Side-chain changes in a minibinder against hemerythrin

The starting design is a 67-residue helical minibinder that lays its first and third helices against the target, hemerythrin. Experimental measurements play no part here: all structures and binding effects are computational predictions.

Target sequence: MSLINWNDTYSVRIKVLDNQHKKLVDTINLLYDAMKQGKSNEVLSKIIFDLIAYTKTHFQSEEDLFEKYSYPNKLQHKKEHDDFVNSVGKFYEDFQNKRAGLSLEIMNFLTNWLTKHIKGSDKAYSKFMNEQGIY

Starting design: QENLSPDERHQLRLRKELLMEEIVRYYRAGEGISARDYRELQAMARTARSLEEISAAFDRKVRILNQ

Predicted starting complex, target first:
């Protein structure tokens, strides 16, 4: 059973970015499954690290498009990305310092933030990018 | 009662299950959760009606485990 069931409400109507968003969702579901199976903190840390690393790569893909096509809200969107990277860095550092019970909390933060961002700020660029011919 | 999307209802249910499984594990192991704390967290999980409310229960659990 997946924590997040992908559906059309996650689509930004750009195939490459939808595929990247789906990979983020799949990695969140992998983290959920590992927790359900009682995997060690070392296993969970690896999945969390990979999720954070891929999120940064995905952000760069979006920001490259924003620059290439002069997306009007590129600065505010990048600020959301930068704020996330700072916040998740602090969470991951606390997790690495073995503070008890943080695996569910960091999964909760990642899930809430990423799904809200995809359905909100990322959806907001759909029309603009489609008008530039990006699908 | 909050108006949850189908996705939010699904996630709320699964996050409640994860929290309950974790607090049972710590409680049965005798690791940082008293009987009182267990009942408090259990009640928070059962009554949570939003992703925000279940997130508060996660935060409470972390504070309990790290006192």
């Amino acid at each position: 059973m997946s924590l997040i069931n992908w559906n059309d409400t996650y689509s930004v109507r750009i195939k490459v970015l939808d595929n990247q968003h789906k990979k983020l969702v799949d990695t969140i579901n992998l983290l959920y499954d590992a927790m359900k199976q009682g995997k060690s903190n070392e296993v969970l840390s690896k999945i969390i690290f990979d999720l954070i690393a891929y999120t940064k790569t995905h952000f760069q893909s979006e920001e490259d498009l924003f620059e290439k096509y002069s997306y009007p809200n590129k600065l505010q969107h990048k600020k959301e990305h930068d704020d996330f990277v700072n916040s998740v860095g602090k969470f991951y550092e606390d997790f690495q310092n073995k503070r008890a019970g943080l695996s569910l909390e960091i999964m909760n933060f990642l899930t809430n933030w990423l799904t809200k961002h995809i359905k909100g700020s990322d959806k907001a660029y759909s029309k603009f990018m489609n008008e530039q011919g990006i699908y | 009662q909050e108006n949850l999307s189908p996705d939010e209802r699904h996630q709320l249910r699964l996050r409640k299950e994860l929290l309950m499984e974790e607090i049972v594990r710590y409680y049965r192991a005798g690791e940082g959760i008293s009987a009182r704390d267990y009942r408090e967290l259990q009640a928070m999980a059962r009554t949570a009606r939003s992703l925000e409310e279940i997130s508060a229960a996660f935060d409470r659990k972390v504070r309990i485990l790290n006192q």

The binder's first helix meets the target's N-terminal loop, its helical residues Y32 and K36, and the stretch from L104 to K119. The third helix follows target R99 to N112. Each round alters the working design, the best so far, and is compared with it.

Round 1 changes D to Y at position 7 and S to N at position 55. D7 hydrogen-bonds to target N7 and pairs with K119, while S55 hydrogen-bonds to target N108 and N112. In summary, the pair is a predicted setback. No reliable pose emerges, and either larger side chain could be disturbing these polar contacts.

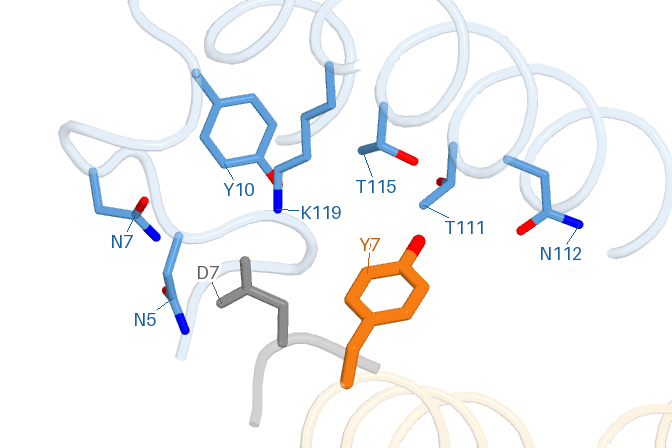
D to Y at position 7 near target N7 and K119, with the old side chain gray, the new one orange and target residues blue. In every panel, a dashed line is a polar contact in that particular model; the text counts only contacts that most of the models share.

Round 2 changes E to W at position 21, where the glutamate lies against target K36 and forms a salt bridge with it. This variant should bind far less tightly than the working design. Its placement is uncertain, but losing the charge pair and adding a bulky ring are plausible causes.

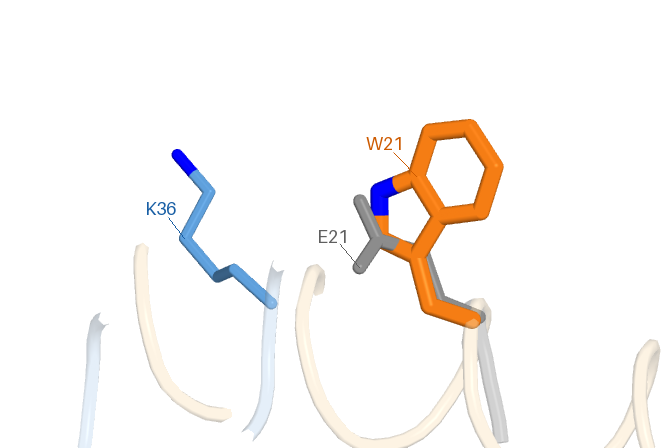
E to W at position 21 beside target K36.

Round 3 changes H to R at position 10 and S to N at position 55. H10 touches target M1 and hydrogen-bonds to the S2 backbone, and S55 bonds to target N108 and N112. The substitutions disfavor predicted binding and leave no dependable pose. Asparagine 55 is shared with round 1, which makes it a suspect without proving it responsible.

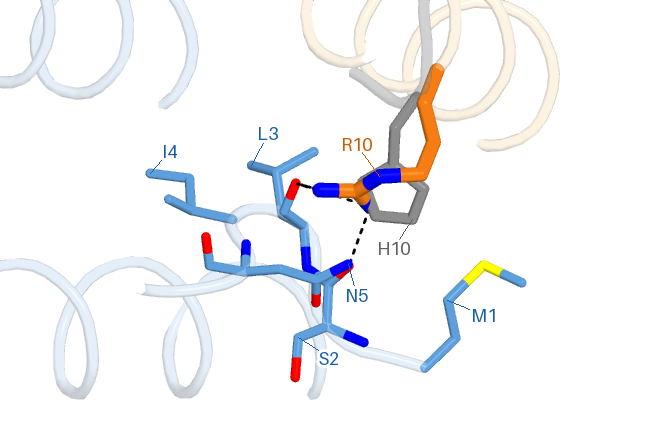
H to R at position 10 beside target M1 to N5.

Round 4 changes D to E at position 37, a second-helix site with no lasting target contact. The predicted result is roughly neutral, and the working design stands. The glutamate also stays clear of the target, although binder R15 gains contact with target N108.

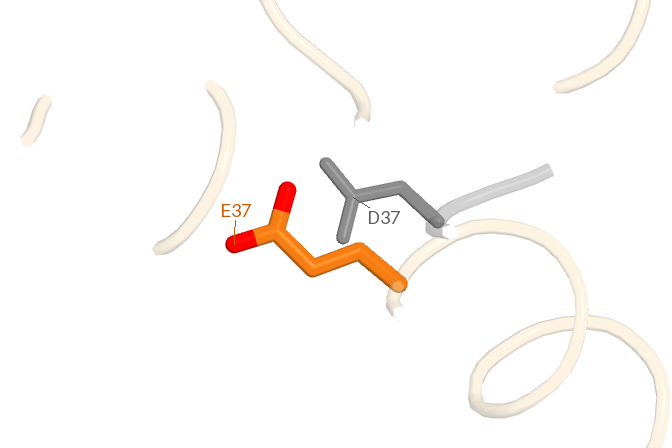
D to E at position 37, with no target residue near enough to draw.

Round 5 changes R to Q at position 15. The first-helix arginine hydrogen-bonds to target N108 and N112 and rests on T111. The variant should bind more tightly, and it becomes the working design. Glutamine keeps the bonds to both asparagines, and binder L51 now touches target N112. A shorter, neutral amide may satisfy these polar groups while letting the helices settle better.

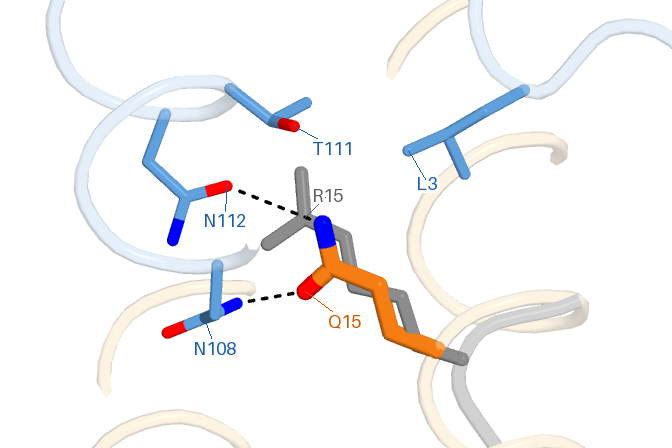
R to Q at position 15 near target L3, N108, T111 and N112.

Round 6 changes L to V at position 14 and E to I at position 21. L14 nestles against target L3 and Y32, and E21 pairs with target K36. Together they strongly disfavor computed binding, and no trustworthy pose results. Valine has less reach, isoleucine has no charge, and both suit helices less well, so either could contribute.

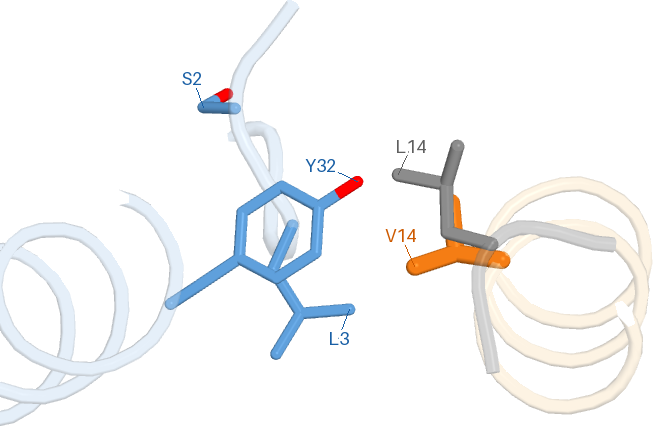
L to V at position 14 near target S2, L3 and Y32.

Round 7 changes H to Q at position 10, where histidine now hydrogen-bonds to target N5 and the S2 backbone. The prediction is a setback. Glutamine keeps the backbone bond but loses N5, suggesting that the histidine ring presents its polar atoms better to this loop.

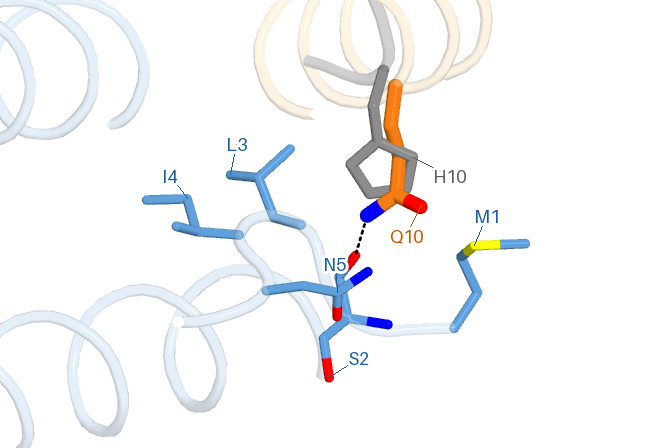
H to Q at position 10 beside target S2 and N5.

Round 8 changes E to W at position 21 and I to Q at position 54. E21 pairs with target K36, while I54 only grazes target N108. The variant should bind much less tightly, and its pose is unresolved. Tryptophan alone was very costly in round 2, so we learn little about position 54.

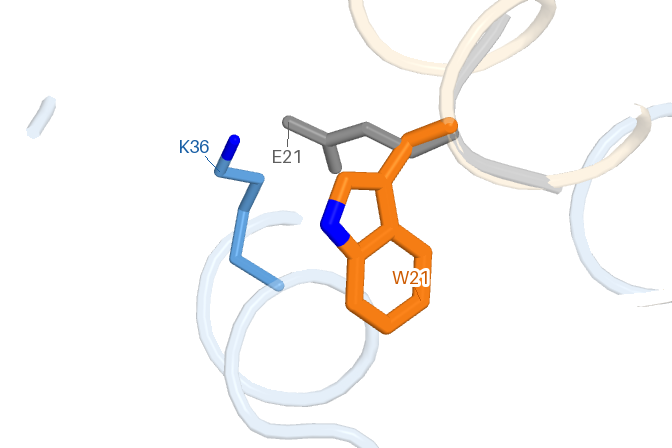
E to W at position 21 near target K36, with the variant laid onto the earlier design's pose.

Round 9 changes F to Y at position 58 and V to L at position 62, both on the third helix. F58 contacts target L104 and N108, and V62 contacts target L102 and E105. Their predicted influence on binding is about neutral, and neither is kept. Both retain their partners, and tyrosine also reaches E105. Elsewhere, binder Q11 and Y26 gain contacts while L51, K61 and N66 lose some, so the changes may offset each other.

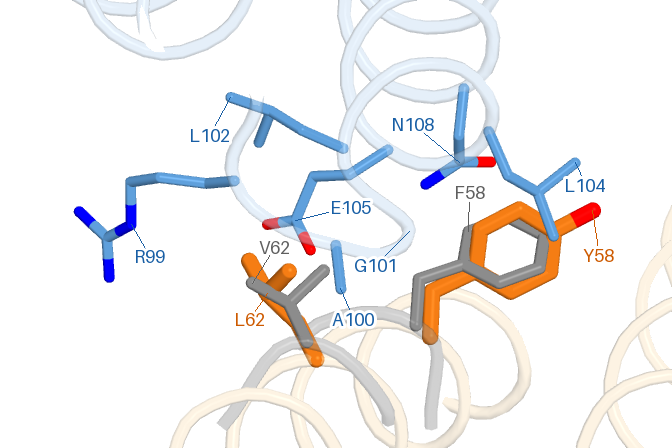
F to Y at position 58 and V to L at position 62 near target L102, L104, E105 and N108.

Round 10 changes L to H at position 14 and V to R at position 62. L14 sits on target L3 and Y32, and V62 on target L102 and E105. The computed outcome is a large setback, with no credible pose. Both substitutions put polar groups where nonpolar ones packed, a likely cost that we cannot divide between them.

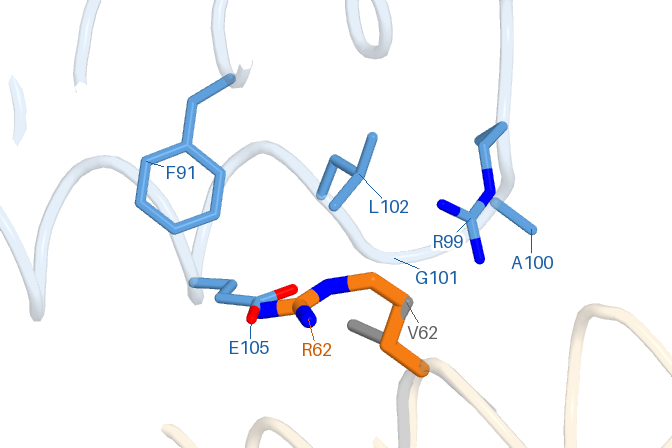
V to R at position 62 near target L102 and E105, with the variant laid onto the earlier design's pose.

Round 11 changes D to E at position 7 and E to T at position 22. D7 engages target N7 and K119, and E22 leans on target L104. The variant should bind far more weakly, and it cannot be placed reliably. Charge at position 7 is preserved, so altered reach at either site, or threonine's poorer fit in a helix, may matter.

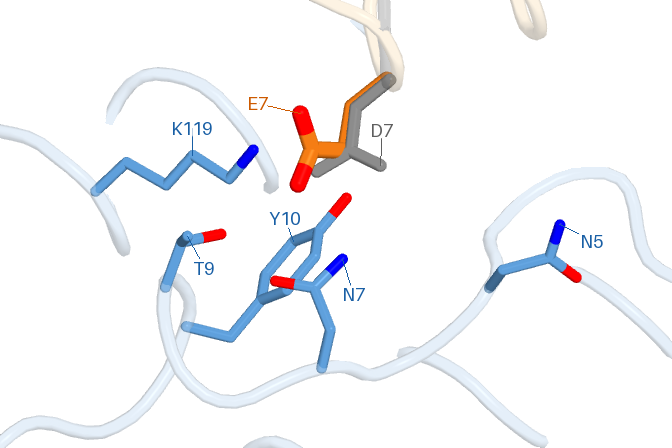
D to E at position 7 near target N7 and K119, with the variant laid onto the earlier design's pose.

Round 12 changes E to W at position 21 and V to R at position 62. E21 pairs with target K36, and V62 touches target L102 and E105. The combination heavily disfavors predicted binding, and the pose is again uncertain. Tryptophan could account for this by itself, leaving the arginine's effect unknown.

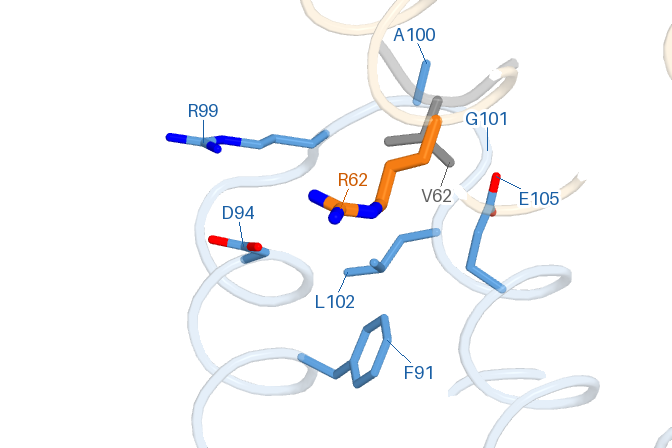
V to R at position 62 near target L102 and E105.

Round 13 changes D to S at position 7 and L to F at position 51. D7 contacts target N7 and K119, and L51 rests against target N112. The prediction is a severe setback, without a dependable pose. Serine may reach too little, or phenylalanine may crowd the interface.

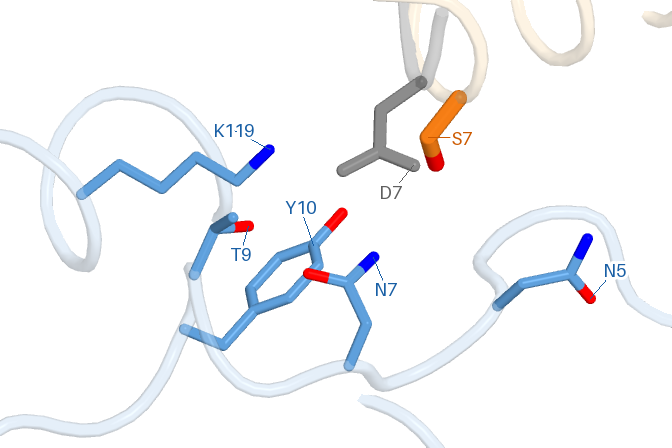
D to S at position 7 near target N7 and K119, with the variant laid onto the earlier design's pose.

Round 14 again changes D to E at position 37, which still has no steady partner on the target. The variant should bind about as well as the working design, and is not kept. Glutamate likewise makes no stable contact, which probably explains the indifference.

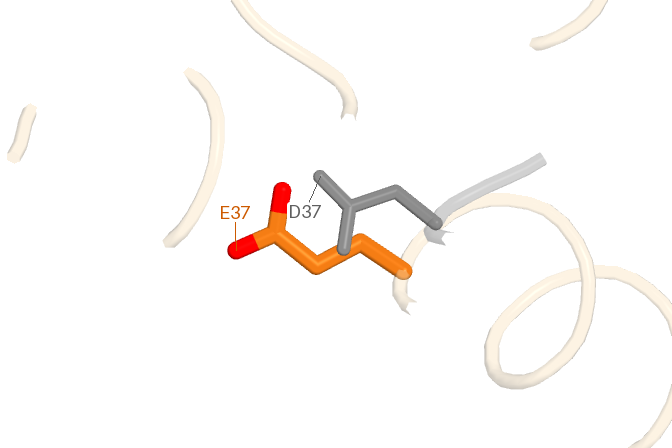
D to E at position 37, with no target residue close enough to show.

Round 15 changes Q to M at position 15 and N to R at position 66. Q15 bonds to target N108 and N112, while N66 touches target R99 and A100 and bonds to the A100 backbone. The pair strongly favors predicted binding, and both are carried forward. Methionine lies against target L3, M107 and T111. Arginine keeps the backbone bond and adds a salt bridge to target E105, despite approaching the like-charged R99. Binder D7 loses its salt bridge, and L18 shifts from target L104 and M107 to M35. The new packing, the new charge pair or both may drive the gain.

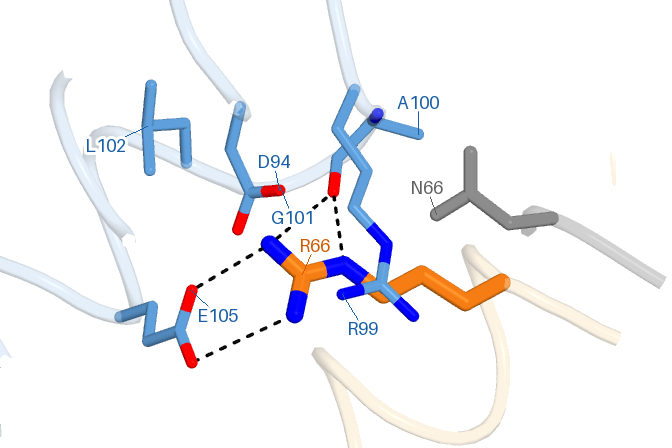
N to R at position 66 near target R99, A100 and E105.

Round 16 changes M to Q at position 15 and K to A at position 61. M15 contacts target L3, M107 and T111, and K61 contacts target L104. The result is a predicted improvement, and both are kept. Glutamine holds on to L3 and T111, while alanine only brushes L104. Binder E22 now meets target M35 and L104, and binder R25 bonds to the M35 backbone. Trimming the lysine may allow this resettling, though neither substitution is tested alone here. Methionine, evidently, is not required.

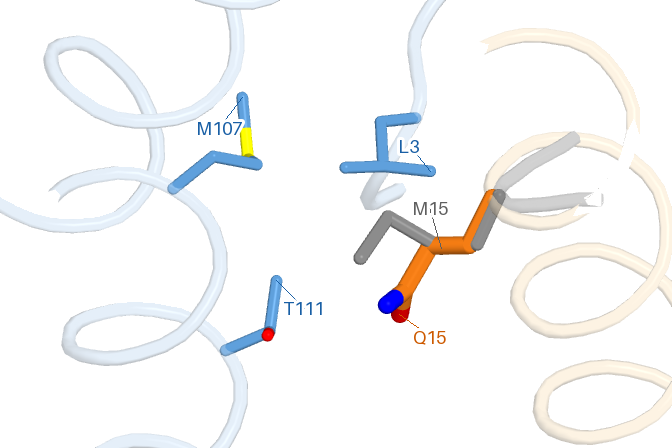
M to Q at position 15 near target L3, M107 and T111.

This working design is the best overall. It differs from the start by Q15, A61 and R66, has a confidently modelled interface, and is predicted to bind far better.

Final design: QENLSPDERHQLRLQKELLMEEIVRYYRAGEGISARDYRELQAMARTARSLEEISAAFDRAVRILRQ

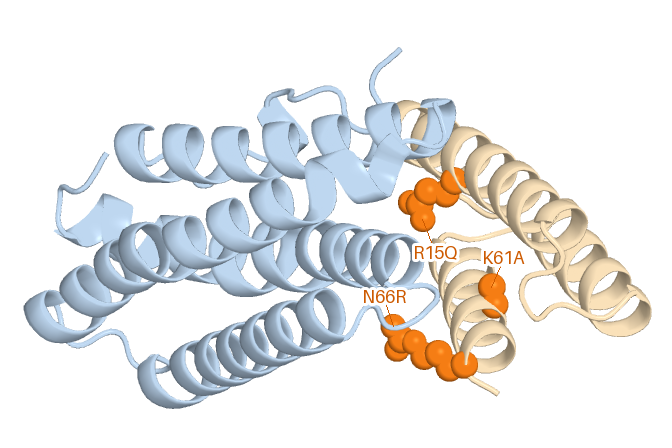
The final complex, with the target pale blue, the binder pale orange and the side chains that differ from the start as orange spheres.

What does this target want? The predictions favor a nonpolar core, with binder L14 and L18 around target Y32, and F58 and V62 around target L104. Tyrosine at 58 and leucine at 62 are tolerated together. Around that core they favor well-placed polar groups: H10 at the target's N-terminal loop, E21 opposite target K36, glutamine rather than the original arginine at 15, and D7 and S55 beside target asparagines. Arginine at 66, near target E105, and alanine at 61 are favored in combination with other changes.

The clearest things to avoid are tryptophan at 21 and glutamine at 10. Replacing D7, L14, E22, L51 or S55, or putting arginine at 62, also looks risky, though that evidence comes only from paired substitutions.